# A nanobody against an FeS cluster biogenesis protein, swap by swap

The surface this nanobody covered was a set of beta strands rich in aromatic and aliphatic side chains, flanked by a helix and by loops bearing charged residues. It belonged to our target, an FeS cluster biogenesis domain-containing protein. Every verdict on binding here came from a computed assessment of the interface in a predicted structure, with nothing measured.

The target sequence: MSADTTTEQITSDGIVLTDAAALKVKALLAAEGREDLTLRVAVQPGGCSGLRYQLFFDDRSLDGDVTKDFNGVGVVTDRMSSPYLGGATIDFVDTIEKQGFTIDNPNAGSSCACGDSFS

The starting nanobody: QLQLVESGGGLVQAGGSMRLSCAASGTSYIYAAGWHRQAPGKQRELVARILFGRTYYDDSVKGRFTISRDNTKNTVYLQMNSLKVEDTAVYYCAAAIGILLDDDDDLPYWGQGTQVTVSS

Numbering ran sequentially along each chain, with no antibody scheme. At the start, the binder's CDR3 lay along the target's strands, CDR1 reached target E32, F57 and D59, and CDR2 met target L28. Each variant carried swaps in the binder, made on the working design, meaning the best so far, and was judged against it.

## CDR3 and the target's strands

We begin with I99P + Y109F, which was predicted to bind more weakly. Binder I99 had rested against target L55, F57 and F101, its backbone hydrogen-bonded to that of L55, while binder Y109 had no regular partner. The variant could not be placed reliably. Proline lacks a backbone NH and may have spoiled the pairing, though the swaps were not separated.

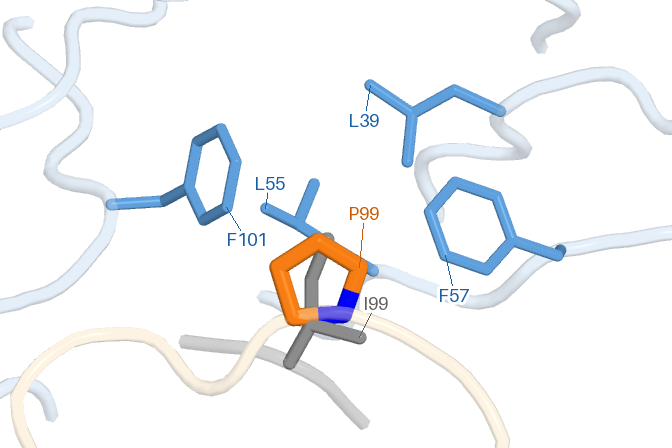
I99P, with the old side chain in gray, the new one in orange, and target L39, L55, F57 and F101 in blue. Only one of the repeated predictions is pictured each time, with dashes for its possible hydrogen bonds; the text follows the consensus of the predictions, so the two can differ.

G98N + D104E was expected to help, and became the working design. Binder G98 had only grazed target L55 and F56, whereas asparagine hydrogen-bonded to the backbone of target Y53 and L55 and leaned on Q54. Binder position 104 stayed unengaged, and binder D103 lost its salt bridge to target R52. An amide suits an exposed strand edge, making N98 a plausible but unproven source of the gain.

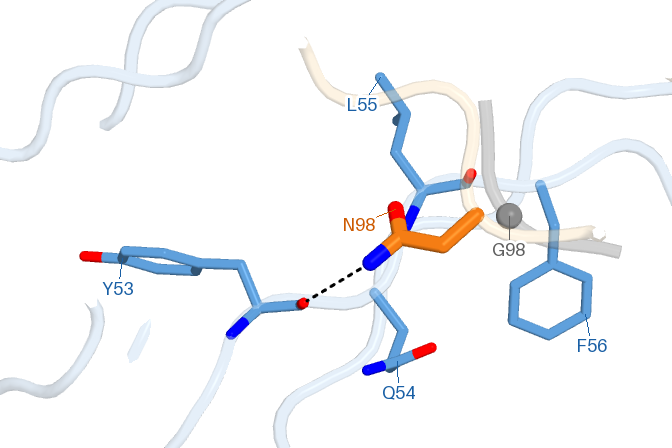
G98N beside target Y53, Q54, L55 and F56.

With L101N, predicted binding was essentially unchanged, so the leucine stayed. It had brushed target Q99 and F101, and asparagine merely brushed target D116. Apparently there was little to lose or gain.

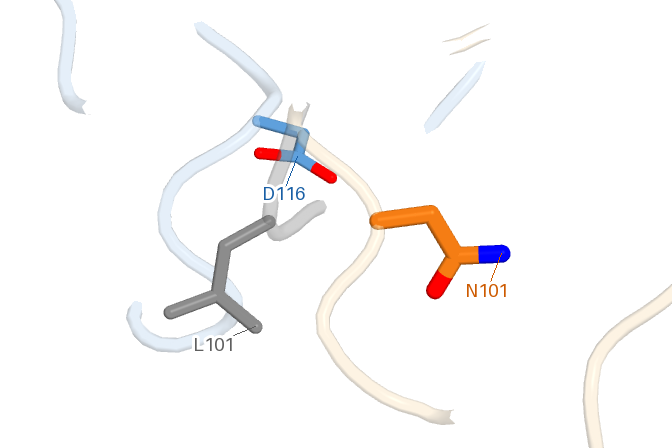
L101N near target D116, with the old binder laid onto the new pose.

## CDR1 and CDR3 around the hydrophobic patch

S28N + L100S was expected to hurt. Binder S28 gave up hydrogen bonds to target D58 and D59, and serine at binder position 100 lost the leucine's packing against target Y53, L55, T102 and I103. Binder L101 moved onto part of that patch, while binder N98 lost its hold on target Q54 and L55. Either swap could have been responsible.

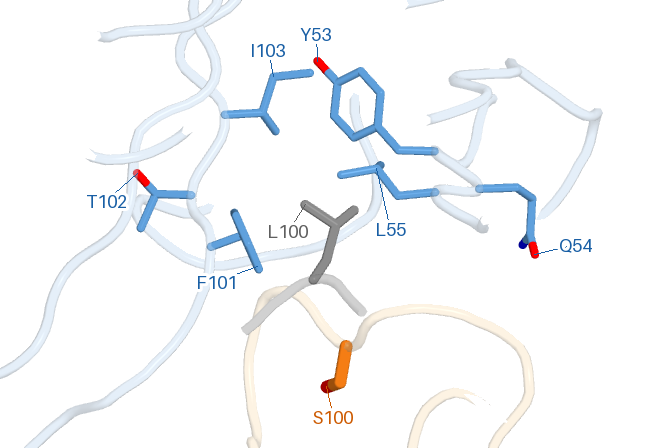
L100S among target Y53, Q54, L55, F101, T102 and I103.

The variant Y29H + D102T was predicted to bind more weakly. Histidine kept the tyrosine's hydrogen bond to target E32 and its packing with E32 and L37, but no longer reached target F57. Binder Y31 picked up contacts with target E32 and F57, and threonine removed a negative charge near target D116. The smaller ring may have cost more than those changes returned.

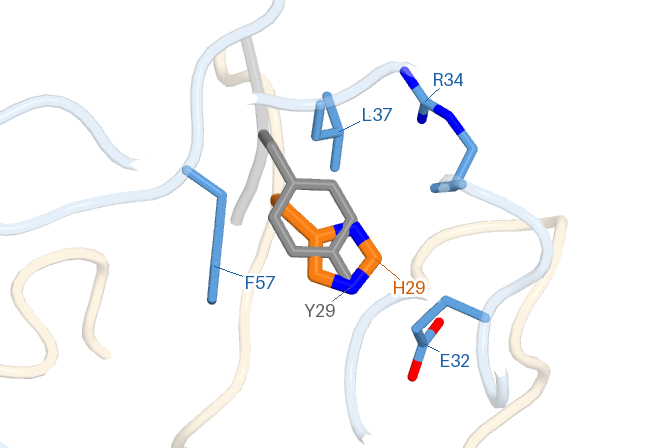
Y29H with target E32, R34, L37 and F57.

I99S, on its own, was expected to hurt badly. Where isoleucine had nestled against target L55, F57 and F101, serine left the complex with no dependable arrangement. A small polar side chain presumably could not fill that greasy space, even though it kept a backbone capable of pairing.

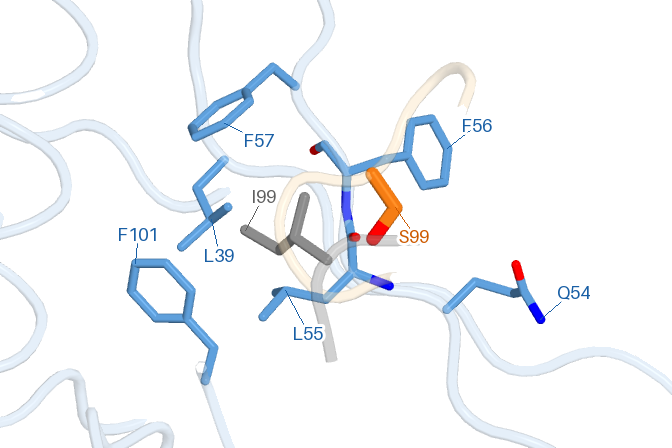
I99S laid onto the earlier design's pose, among target L39, Q54, L55, F56, F57 and F101.

Next came E104L, predicted to bind more weakly. The glutamate had made no lasting contact, and leucine only skimmed target Q99 and G100. The contacts did not explain this result.

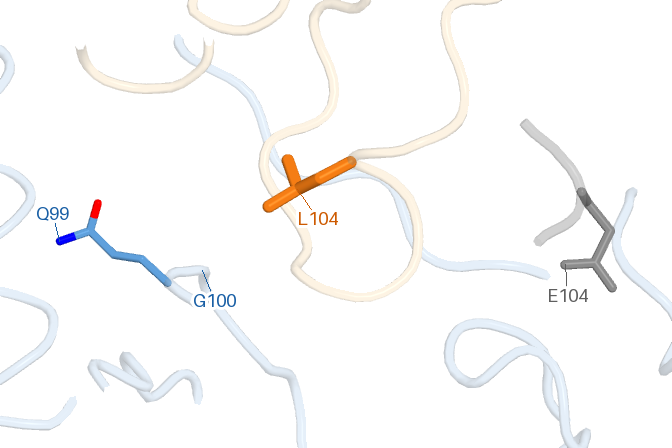
E104L near target Q99 and G100, with the old binder laid onto the new pose.

Back in CDR1, Y31R was expected to hurt. Neither side chain engaged the target consistently, so any cause, perhaps a change in the loop's shape, lay beyond what the contacts showed.

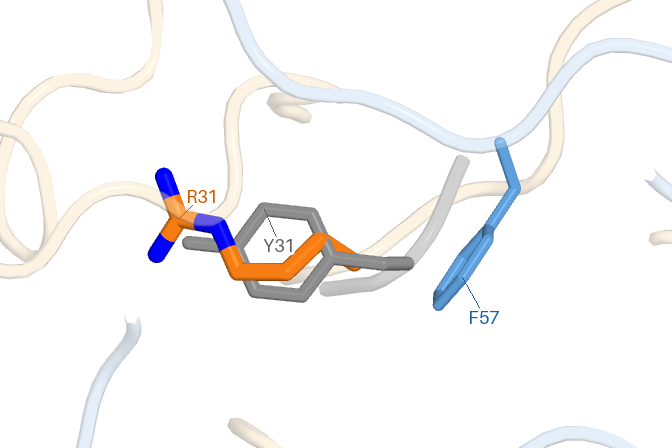
Y31R beside target F57.

With Y29D, the nanobody was predicted to bind far more weakly. Tyrosine had hydrogen-bonded to target E32 and lain against E32, L37 and F57, and without it no trustworthy pose emerged. Aspartate removed the ring and would have brought a negative charge toward target E32. That could explain why it fared worse than the histidine variant, which kept both a ring and the hydrogen bond.

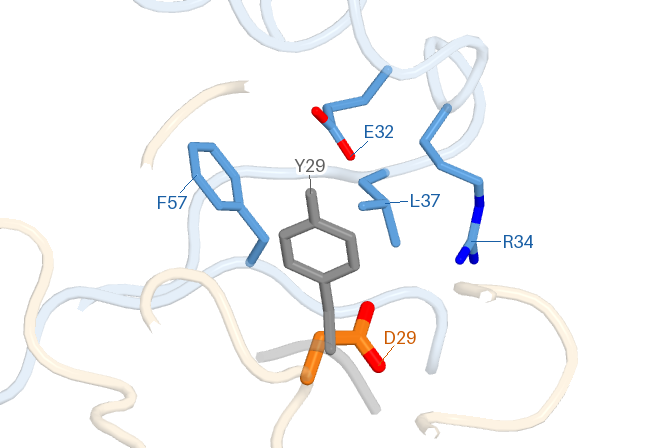
Y29D laid onto the earlier design's pose, with target E32, R34, L37 and F57.

## CDR2, the helix and the neighboring loops

G53W was predicted to bind far more tightly, and became the working design. Glycine had hardly reached target E32, whereas tryptophan settled against target K24 on the helix. Binder Y31 also gained packing with target F101. A broad indole can cover the hydrocarbon stem of a lysine, so the gain probably came from burying surface that glycine had left open.

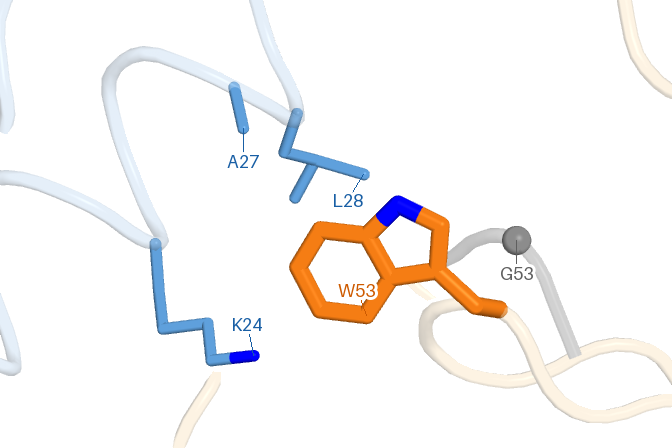
G53W by target K24, A27 and L28, with the old binder laid onto the new pose.

In CDR3, D105E was expected to hurt. Neither acid had a stable partner on the target, although binder N71, in the framework, lost its backbone hydrogen bond with target R34. How an extra methylene would cause that was unclear.

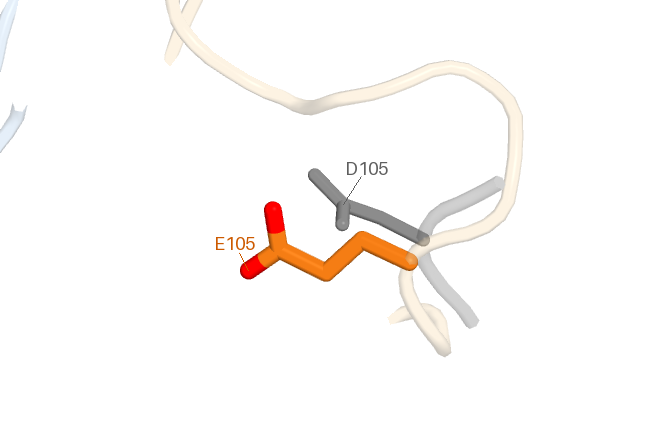
D105E, with no target residue close enough to be drawn.

F52L + N98V was predicted to bind much more weakly. Binder F52 had no persistent contact by then, but binder N98 had hydrogen-bonded to target Q54 and the backbone of L55. The variant found no convincing placement. Valine's side chain cannot make those bonds, a likely cause, though the leucine may have contributed.

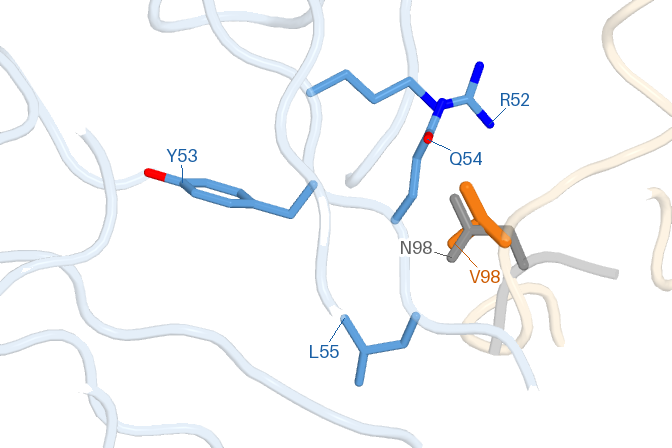
N98V with target R52, Y53, Q54 and L55.

Together, Y31N + L100P were expected to hurt severely. Binder L100 had covered target Y53, L55, F101, T102 and I103, and proline held none of them. Binder position 31 moved from target L28 and F101 to F56 and F57 as the whole nanobody shifted. New contacts formed, but others disappeared, including the salt bridge from binder R69 to target E32. The new arrangement seemed a poor substitute, and the blame could not be divided between the swaps.

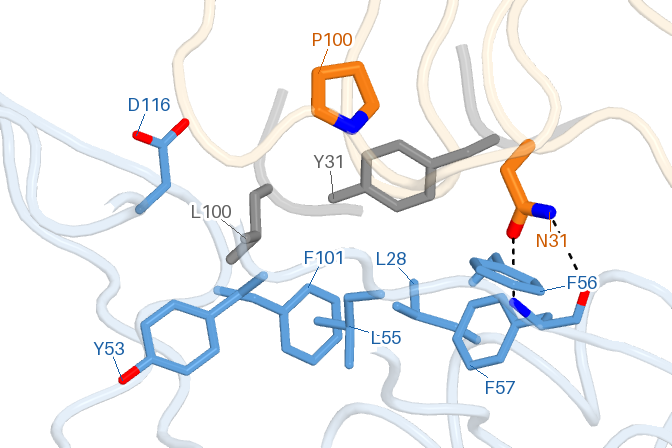
Y31N + L100P with target L28, Y53, L55, F56, F57, F101 and D116.

The variant F52P + I99W was predicted to bind far more weakly. Yet proline met target L28, and tryptophan kept the isoleucine's partners and backbone bond while adding target V25, L28 and F56. The losses lay nearby, where binder Y31, I97 and L100 came away from target F101, F56 and T102, respectively. The bulky ring may have crowded out its neighbors, or proline may have distorted CDR2. Touching more of the target with one side chain did not ensure a better fit.

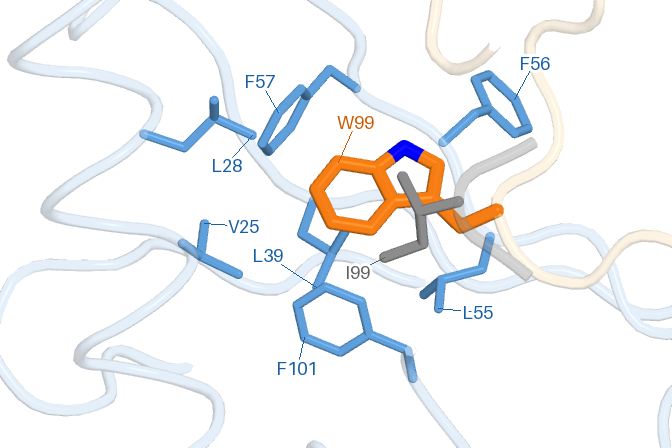
I99W among target V25, L28, L39, L55, F56, F57 and F101.

S28H was expected to hurt. Serine had made a backbone hydrogen bond with target R34 and a hydrogen bond to D59, which histidine traded for packing against target F56. Binder N71 gained packing on target E32 but lost its bond to R34, and binder Y31 left target F101. As the earlier asparagine variant also suggested, this polar spot seemed to suit a small hydroxyl.

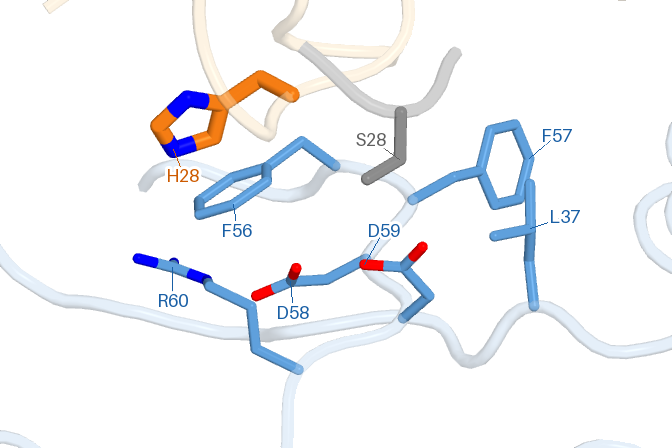
S28H near target L37, F56, F57, D58, D59 and R60.

With F52A, the nanobody was predicted to bind more tightly, and the swap joined the working design. Phenylalanine had lacked a steady partner, while alanine sat against target L28. Trimming the ring may have let CDR2 settle closer to the helix. Leucine and proline had appeared here only alongside CDR3 swaps, so their own effects remained unknown.

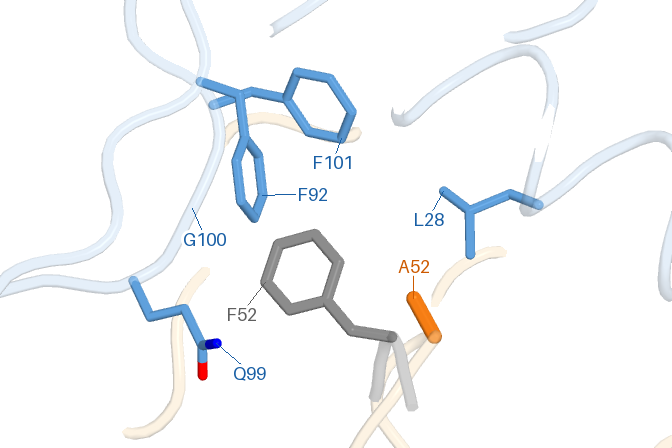
F52A with target L28, F92, Q99, G100 and F101.

## The strand edge and the acidic stretch of CDR3

N98M + D102S was expected to hurt a great deal. Methionine lay against target Q54 and F56 but lost the asparagine's hydrogen bonds to Q54 and the backbone of Y53 and L55. Serine, replacing an unengaged aspartate, only grazed target D116. Binder Y29 also left target L29, and binder L100 left target F101. Like the valine variant, this suggested that nonpolar contact could not replace the amide, though neither swap was tested alone.

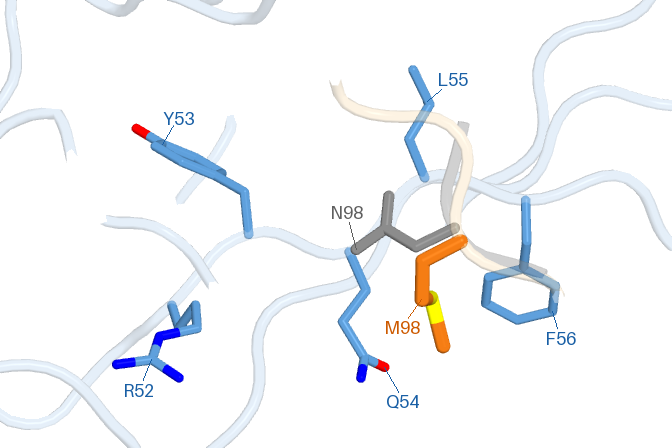
N98M beside target R52, Y53, Q54, L55 and F56.

D105E, now on the design carrying A52, was predicted to bind about as tightly as before and was not kept. Unlike the aspartate, glutamate formed a salt bridge with target R52, but it also approached the like charge of target D116. Attraction and repulsion may have canceled. The same swap had earlier been expected to hurt, so its effect apparently depended on the rest of the design.

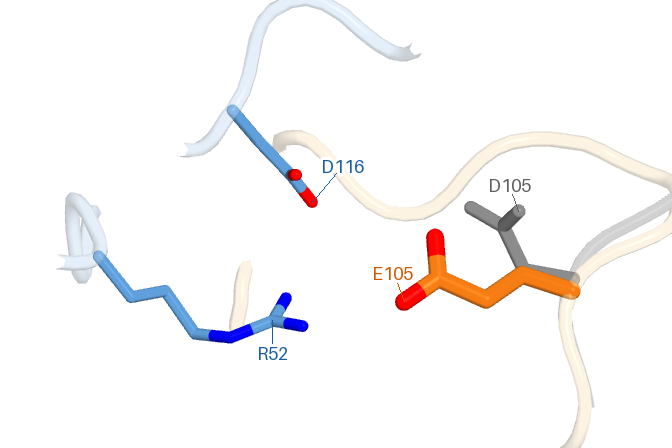
D105E with target R52 and D116.

## The whole interface

The best design overall carried F52A + G53W + G98N + D104E. It had a confidently modeled interface and was predicted to bind far more tightly than the start.

Its sequence: QLQLVESGGGLVQAGGSMRLSCAASGTSYIYAAGWHRQAPGKQRELVARILAWRTYYDDSVKGRFTISRDNTKNTVYLQMNSLKVEDTAVYYCAAAINILLDDEDDLPYWGQGTQVTVSS

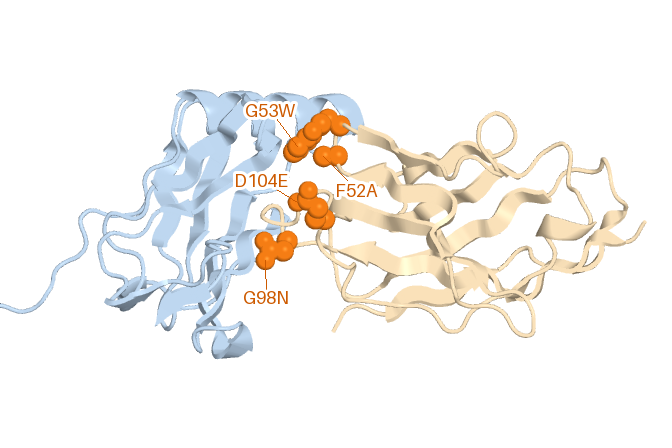
The final complex, with the target in pale blue, the binder in pale orange and the side chains that differ from the start as orange spheres.

So what did this target want from a binder? Along its strands, the predictions favored hydrogen bonding next to well-fitted aliphatic side chains. Binder N98 offered an amide to target Q54 and the backbone of Y53 and L55. Binder I99 paired with the backbone of target L55 and, with binder L100, covered the hydrophobic patch around target L55 and F101, while binder I97 rested on target F56.

In CDR2, they favored a small residue at 52 beside a large aromatic at 53, where tryptophan ultimately touched target K24, L28, F92, Q99 and G100. In CDR1, they favored serine at 28 for target R34 and D59, tyrosine at 29 to span target E32 and F57, and tyrosine at 31 against target F101. Binder R69 and N71 gave target E32 further polar partners, though neither was varied.

The predictions argued against serine at binder position 99, aspartate at 29, arginine at 31, histidine at 28 and leucine at 104. Less certainly, because those swaps came in pairs, they also argued against nonpolar side chains at 98, extra bulk at 99, a small polar residue at 100, and proline where CDR3 ran along the target's strand.